# Shaping a nanobody against a RelE/ParE family toxin

The target was a RelE/ParE family toxin from a type II toxin-antitoxin system of an unclassified Chloroflexota bacterium. Its binding site comprised the N-terminal strand, a neighbouring acidic strand and helical surfaces rich in charged residues. All structures and binding outcomes described here were computed rather than measured.

Target sequence: MYEINLSKKVEKELKNLRRSQPKHASQVKEKIDSLAYNPRSQDSKKVITRPEYLRVDSGEYRIFYKVFDNRKEIEIYRVDPRKDAFRW

Starting nanobody sequence: QVQLQESGGGLVMTGGSLRLSCAVSGRTSLVSLMAWFRQAPGKEREFVSGMRVRKGITYSADSVKDRFTISRDKTKNTVYLQMNSLKPEDTAVYYCAANTYVLGDGYKDPEGYAYWGQGTQVTVSS

A model of the two together, with the target as the first chain:
């Protein structure tokens, strides 16, 4: 099972999302939690411009992350609305 | 999905010791970060001590780092706060908190934690 780490930017983004849109924040949190069990789920895709990163969607949000198999860790780098997510 | 229950609070004299316990139940395998916070009357909740439970890495607020130690019993799904050399200013309700992800600098912020216990009162008298 993988340990999930949030970047400093994502910590702030999720805090703001919990305040403004708590139902969406809950959905994003559940998707992030699921990565601990299966970091490369069926809906996970490589980021074309940065293939060391993966992405999954949670409703209107896209989650960008990297898997460190040797340490059993995942780092969540970005959580954006899907309409803006291609601006990596 | 994760439930937390504190115990071990009470009344103790200045200079004394207490050990607080936080029993974790539910989806315990998801828990990555545990912390103790405290709140004195009329004050904001403040960070006391925390642990990345899978790595055993611990953090403590400067005001308690010489006196309080966080530890874990993995077999009992329980986290402890050993409080030594207690002072009247340590009087507060102590809360156990948990998250399924590790927070960087945000581990000190109560709003970063998804799961909370109901709290246990610690009173340190002269």
């Amino acid at each position: 099972m993988y340990e999930i780490n949030l970047s400093k930017k994502v910590e702030k983004e999720l805090k703001n999302l919990r305040r403004s849109q708590p139902k969406h924040a809950s959905q994003v949190k559940e998707k992030i939690d699921s990565l601990a069990y299966n970091p490369r789920s069926q809906d996970s895709k490589k980021v074309i411009t940065r293939p060391e990163y993966l992405r999954v969607d949670s409703g209107e949000y896209r989650i960008f992350y990297k898997v460190f198999d040797n340490r059993k860790e995942i780092e969540i780098y970005r959580v954006d609305p899907r309409k803006d997510a291609f601006r990596w | 999905q994760v439930q937390l229950q504190e115990s071990g609070g009470g009344l103790v004299m200045t200079g004394g010791s207490l050990r607080l316990s936080c029993a974790v139940s539910g989806r315990t395998s998801l828990v990555s970060l545990m912390a103790w916070f405290r709140q004195a009357p009329g004050k904001e909740r403040e960070f006391v001590s925390g642990m990345r439970v899978r790595k055993g890495i611990t953090y403590s607020a400067d005001s308690v780092k010489d006196r309080f130690t966080i530890s874990r019993d993995k077999t009992k799904n329980t986290v402890y706060l050993q409080m030594n050399s207690l002072k009247p200013e340590d009087t507060a309700v102590y809360y156990c908190a948990a998250n399924t992800y590790v927070l960087g600098d945000g581990y000190k912020d109560p709003e970063g934690y998804a799961y909370w216990g109901q709290g246990t009162q610690v009173t340190v008298s002269s």

Residues are numbered sequentially along each chain, without an antibody numbering scheme. The binder's CDR3 loop initially lay along the target's N-terminal strand, CDR2 faced the target's Glu3 and Glu73, and CDR1 rested on its Met1 and Tyr37. Each variant was made from, and compared with, the best design so far, called the working design.

## CDR3 and the target's charged side chains

The first variant combined D105L and Y115F. The binder's Asp105 had formed a salt bridge with target Lys8, and its Tyr115 a hydrogen bond with target Lys29. Against the starting design, this variant was predicted to bind more weakly, and it was dropped. Leu105 only packed against Lys8, and Phe115 made no steady contact. Depriving both lysines of a polar partner probably hurt, though neither replacement was tested alone.

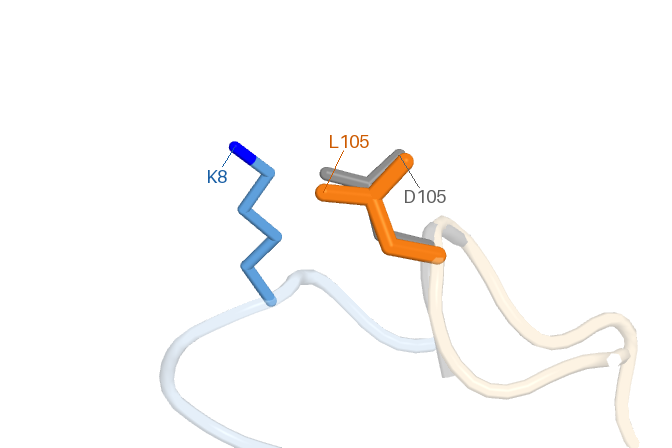
D105L beside target Lys8, with the old side chain gray, the new one orange and target residues blue. Here and below, any dashes link polar atoms that lie close in one sampled model; a bond that most other predictions lack is treated as absent in the text.

G104K placed a long, basic side chain where the binder's glycine had offered only a backbone hydrogen bond to target Glu11. Here, predicted binding got better, and G104K entered the working design. Lys104 kept that bond and added a salt bridge to target Glu75, while the binder's Asp105 gained packing on Lys8 and a backbone bond to Glu11. The likely benefit was reaching another acidic residue without sacrificing the backbone contact.

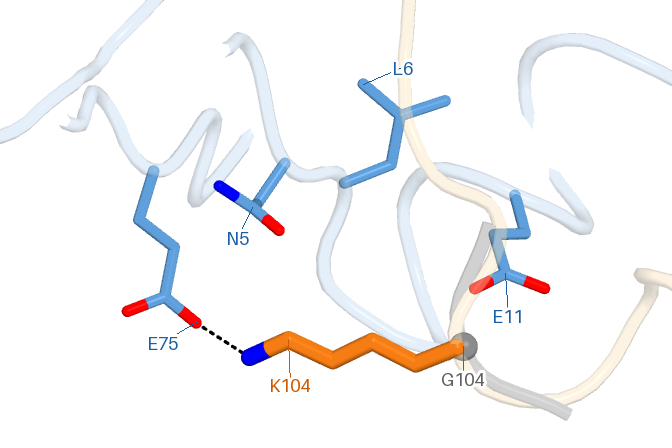
G104K with target Asn5, Leu6, Glu11 and Glu75.

## Around the target's N-terminal strand

K55F and Y101R came together. The binder's Lys55 had packed on target Glu3 and Glu73, forming a salt bridge with the latter. Its Tyr101 had lain against target Ile4, Leu6 and Lys29 and hydrogen-bonded to Arg18. If introduced, this pair was expected to weaken binding greatly, so it was discarded. Phe55 hardly reached the glutamates, and Arg101 paired with target Asp33 but sat near the positive Lys29. A lost salt bridge and new repulsion plausibly added up.

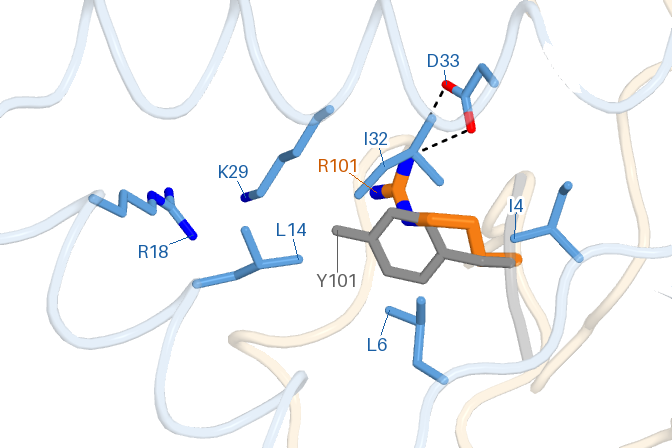
Y101R among target Ile4, Leu6, Arg18, Lys29 and Asp33.

Y101R then appeared with S32N, at a binder serine that had only grazed target Glu3 and Ile4. The computed verdict on this variant was detrimental, and it was set aside. Asn32 packed on Glu3, while Arg101 again bridged to Asp33 close to Lys29. In both Arg101 variants, the binder's Thr100 lost its hydrogen bond to Lys29, suggesting that arginine disturbed this corner.

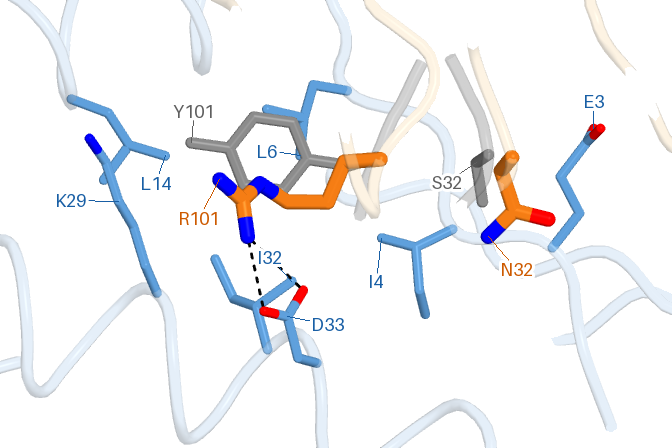
Y101R and S32N with target Glu3, Ile4, Leu6, Lys29 and Asp33.

S32R alone changed that same lightly engaged serine. The predicted verdict was a loss, so Ser32 stayed. Arg32 merely brushed target Met1 and Glu3, and the binder shifted: Tyr101 gained contacts with target Ile32 and Asp33, but CDR1 lost its packing on Met1 and Tyr37. Arginine was probably too large for the original arrangement.

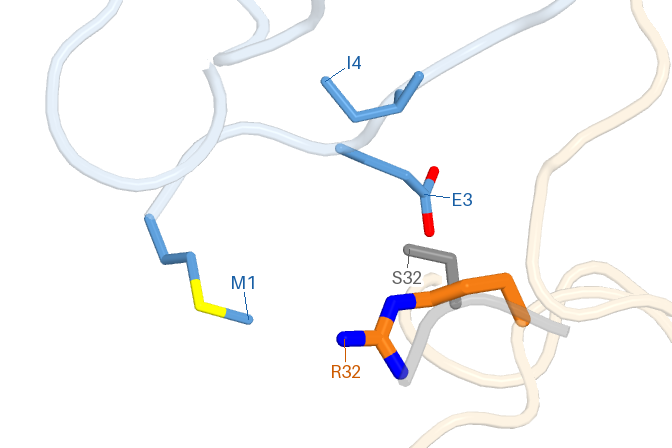
S32R near target Met1, Glu3 and Ile4.

L103A and D105Q altered the binder's Leu103, which had packed on target Glu11, and Asp105, which had touched Lys8 and bonded to Glu11 through its backbone. With these replacements, the binder was predicted to rank alongside the working design, and neither was kept. Ala103 still touched Glu11, and Gln105 packed on Lys8 and hydrogen-bonded to its backbone, perhaps offsetting some packing lost elsewhere.

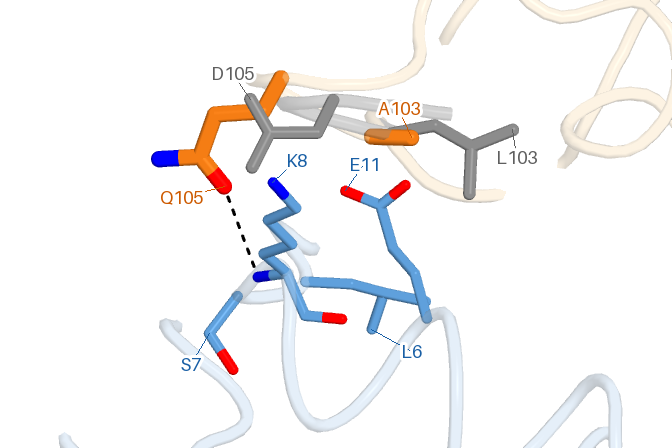
D105Q and L103A with target Leu6, Ser7, Lys8 and Glu11.

R54W replaced a CDR2 arginine that had rested on target Glu3. Variant and working design were predicted to bind about equally, so Arg54 remained. Tryptophan spread across target Met1, Tyr2 and Glu3, but binder residues 104 and 105 lost their backbone bonds to Glu11. The gain in one loop may have cancelled the loss in another.

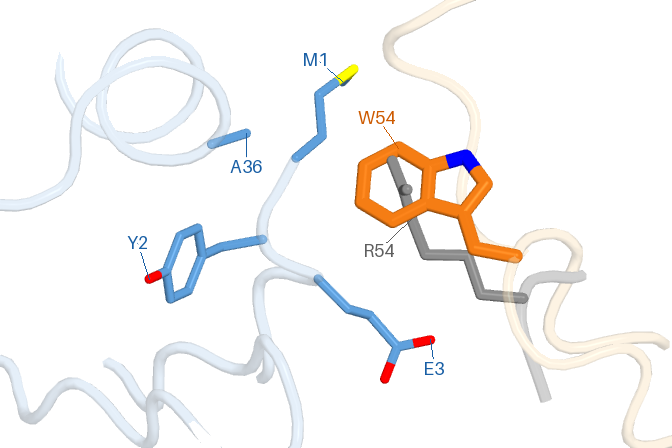
R54W with target Met1, Tyr2, Glu3 and Ala36.

L103N exchanged the binder leucine lying against target Glu11 for a small amide. In this case, modelled binding stayed where it was, as did the working design. Asn103 hydrogen-bonded to Glu11, while packing on target Met1 and Asp33 was lost elsewhere. A surface hydrogen bond competes with water, which may explain the lack of benefit.

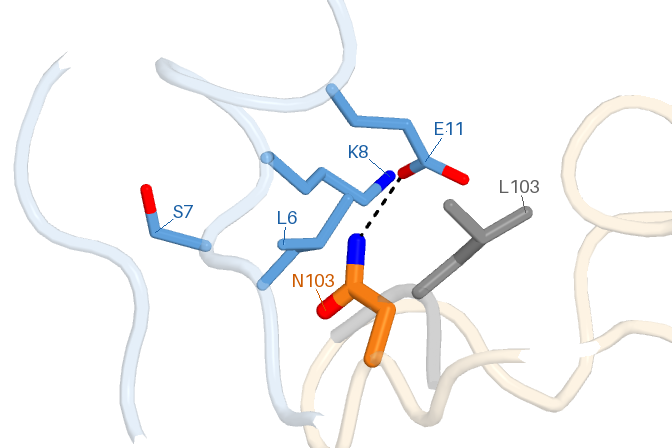
L103N with target Leu6, Ser7, Lys8 and Glu11.

R54S and V102A shortened two binder side chains that had packed on target Glu3. Val102 had also touched Asn5 and paired its backbone with those of target Ile4 and Leu6. Introducing both was expected to weaken binding, and they were rejected. Ser54 hydrogen-bonded to Glu3, Ala102 kept the backbone pairing but lost Glu3, and binder Tyr115 left Lys29. Valine's branched side chain favors strand geometry, so its removal was a plausible contributor.

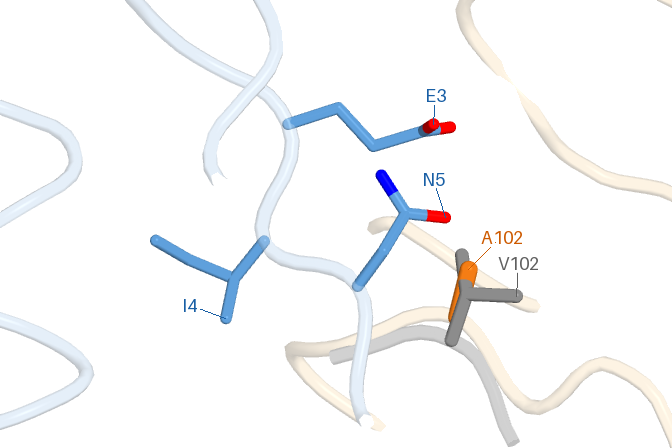
V102A beside target Glu3, Ile4 and Asn5.

V102A was next paired with L103W, changing both the strand-pairing valine and the leucine on target Glu11. The computed verdict on this variant was severely detrimental, and it was dropped. No reliable bound arrangement emerged, so contacts could not explain the result. Trimming the valine while adding a bulky neighbour may have disrupted the loop's fit.

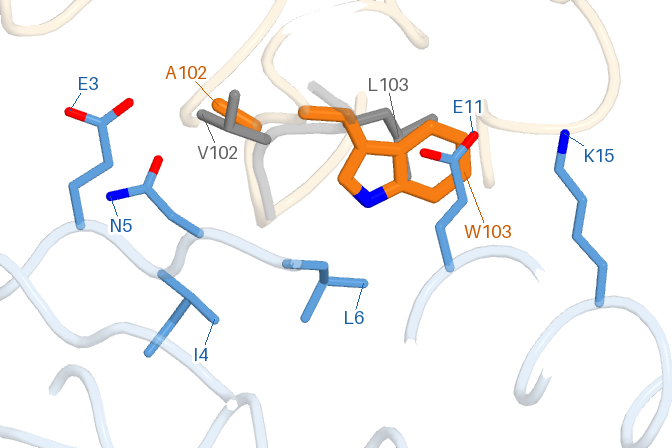
V102A and L103W with target Glu3, Ile4, Asn5, Leu6, Glu11 and Lys15.

## Between the strand and the helices

Y101L and D105E revisited the binder's Tyr101, which had contacted target Ile4, Leu6, Lys29 and Arg18, and its Asp105, beside Lys8 and Glu11. The predicted verdict was a gain, and both joined the working design. Leu101 gave up the Arg18 bond but extended its packing to target Ile32, while Glu105 formed a salt bridge with Lys8. Leucine probably suited the hydrophobic patch, and the longer acid may have reached Lys8 more easily. The pair prevailed even though binder Tyr115 lost contact with Lys29.

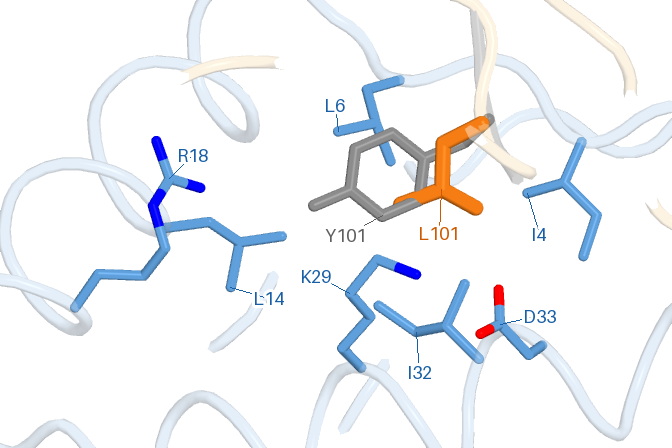
Y101L among target Ile4, Leu6, Arg18, Lys29 and Ile32.

L30I moved the branch point of a CDR1 side chain that had packed on target Tyr37. With L30I, the binder was expected to rank level with the working design, which kept leucine. Ile30 touched both Tyr37 and Met1, but extra contact at the target's chain end apparently mattered little.

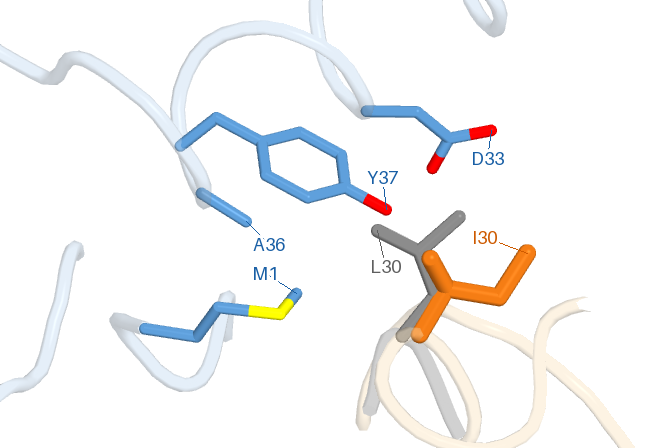
L30I with target Met1, Asp33, Ala36 and Tyr37.

S32N returned with T100R. The binder's Ser32 had skimmed target Glu3 and Ile4, while Thr100 had hydrogen-bonded to both Lys29 and Asp33. Against the working design, this variant was predicted to bind far more weakly, and it was discarded. Asn32 scarcely met Glu3. Arg100 gained a salt bridge to Asp33 and a hydrogen bond to Tyr37 but lost Lys29, and binder Leu30 came off Tyr37. Compact threonine probably fitted better, although Asn32 may have shared the blame.

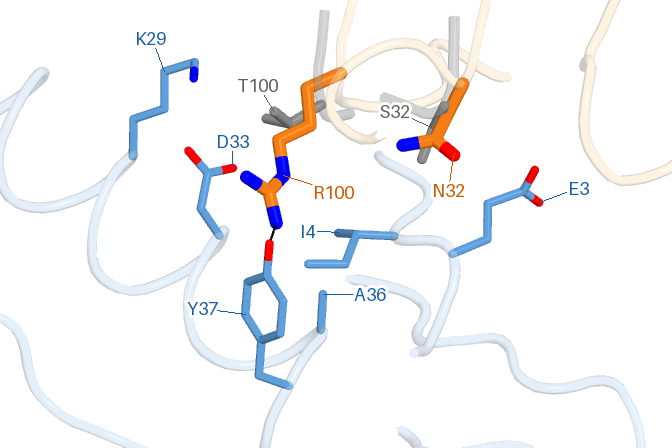
T100R and S32N with target Glu3, Lys29, Asp33 and Tyr37.

## The helical surfaces and the rim of the site

L103Y came with G112N. The binder's Leu103 by now packed on target Leu6 and Glu11, whereas Gly112 had no lasting contact. For this pair, predicted binding got better, and both were carried forward. Tyr103 preserved the packing, and both new side chains hydrogen-bonded to target Arg18. Giving that arginine polar partners was the likely benefit, though their shares could not be separated.

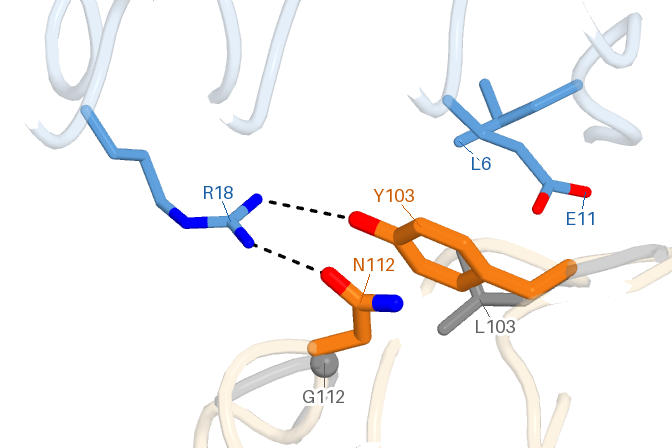
L103Y and G112N with target Leu6, Glu11 and Arg18.

S32A and N99Y changed binder residues that had only brushed target Glu3 and Lys29, respectively. If made together, these replacements were expected to weaken binding sharply, so neither was adopted. Ala32 remained marginal. Tyr99 packed on Lys29, but binder Leu101 traded Lys29 for Ile32, and Tyr103 lost its Arg18 bond. The new ring may have crowded CDR3, though these contact changes hardly explained so large a drop.

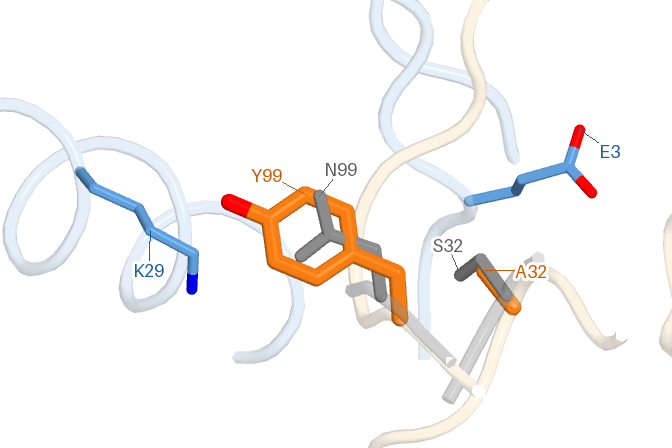
N99Y and S32A with target Glu3 and Lys29.

K55R was combined with G106P. The binder's Lys55 had packed on target Glu3, bridged to Glu73 and bonded to the Arg71 backbone, while Gly106 had made a backbone hydrogen bond to Glu11. The computed verdict on the variant was strongly detrimental, and it was rejected. Arg55 retained only the salt bridge, and Pro106 made no stable contact. Proline lacks an amide hydrogen and restricts the backbone, so it probably suited this position poorly, and the lost CDR2 contacts may have added to the cost.

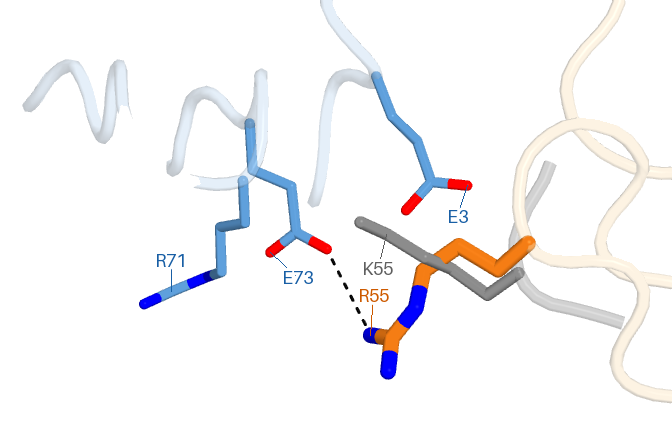
K55R with target Glu3, Arg71 and Glu73.

R27W and S29F put aromatic rings into CDR1, where Arg27 had grazed target Tyr37 and Ser29 had grazed Met1 and Tyr37. The predicted verdict was neutral, leaving the working design unchanged. Phe29 packed on Met1, while Trp27 found no steady partner. Again, more packing at this edge seemed to offer little.

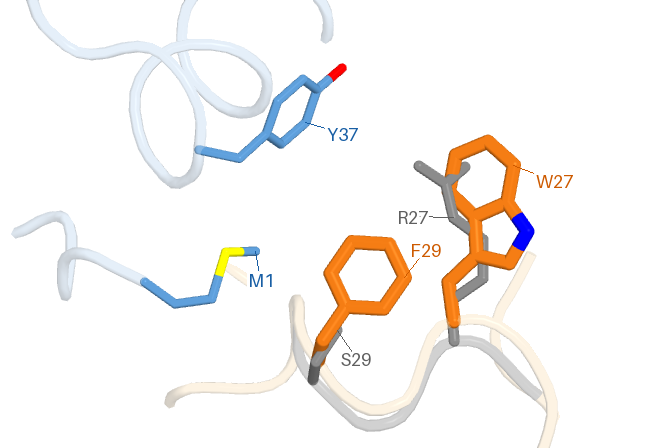
S29F and R27W near target Met1 and Tyr37.

N112V and A114G replaced the binder's Asn112, hydrogen-bonded to target Arg18, and Ala114, just within reach of Lys29. With both, the binder was predicted to rank alongside the working design, and neither was retained. Val112 only skimmed Arg18, and Gly114 had no consistent contact. The Asn112 bond therefore appeared dispensable, at least with Tyr103 present.

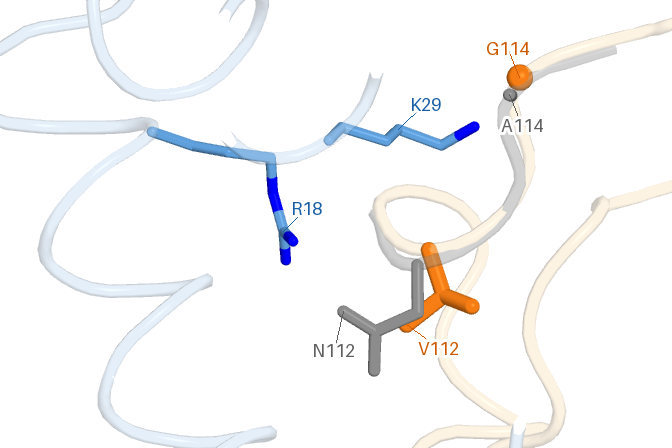
N112V and A114G with target Arg18 and Lys29.

N99G and A114D altered two binder residues that had each lightly touched target Lys29. Against the working design, this variant was predicted to bind more tightly, and both replacements were kept. Gly99 made no steady contact, whereas Asp114 formed a salt bridge with Lys29. Elsewhere, binder Arg54 gained bonds to the backbone of target Met1 and Lys72, and Tyr103 lost its Arg18 bond. The new charge pair probably helped, with glycine perhaps making room for it.

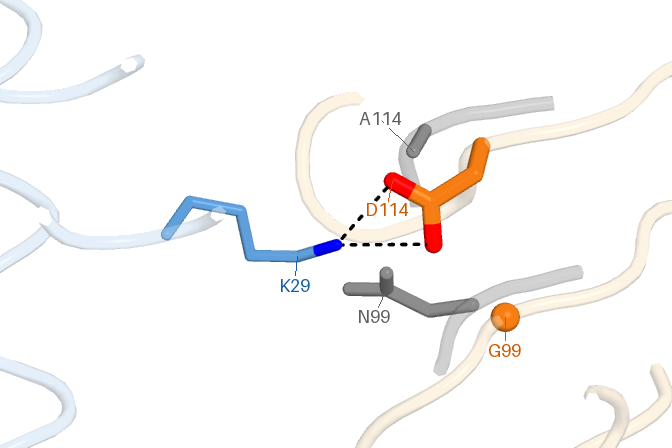
A114D and N99G beside target Lys29.

## The whole interface

The best design carried N99G, Y101L, L103Y, G104K, D105E, G112N and A114D, all in CDR3. It was predicted to bind far better than the starting nanobody, with a confidently modelled interface.

Final sequence: QVQLQESGGGLVMTGGSLRLSCAVSGRTSLVSLMAWFRQAPGKEREFVSGMRVRKGITYSADSVKDRFTISRDKTKNTVYLQMNSLKPEDTAVYYCAAGTLVYKEGYKDPENYDYWGQGTQVTVSS

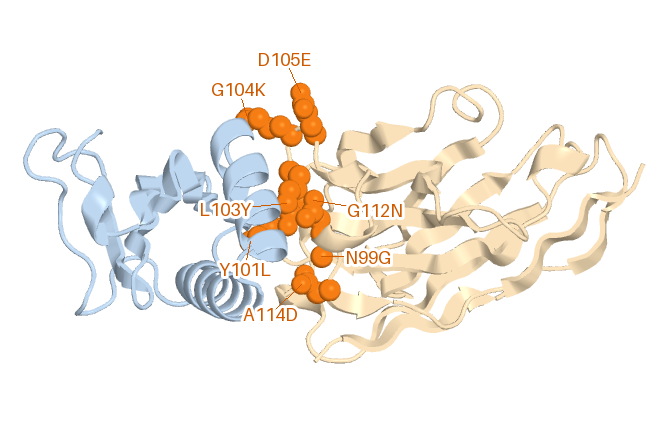
The final complex, with the target pale blue, the binder pale orange and side chains that differ from the start as orange spheres.

The predictions favored a compact hydrophobic centre on the binder: Val102 paired with the backbone of target Ile4 and Leu6, and Leu101 packed against the same residues. Beside them, Thr100 linked target Lys29 and Asp33, and the backbone of Lys104, Glu105 and Gly106 held Glu11. Lys104 was the only improvement isolated by a single replacement. Position 103 tolerated several side chains, with tyrosine in the best design.

Around this centre, the predictions favored complementary charges: binder Arg52 and Lys55 toward the target's Glu3 and Glu73 patch, Glu105 toward Lys8, Asp109 and Glu111 toward Arg18, and Asp114 toward Lys29. Extra packing near target Met1 brought no predicted benefit. The predictions argued against arginine at binder position 32 and, on evidence from paired replacements only, against arginine at 100 or 101, tyrosine at 99, alanine at 102 (especially beside tryptophan at 103), leucine at 105, proline at 106 and replacing Lys55.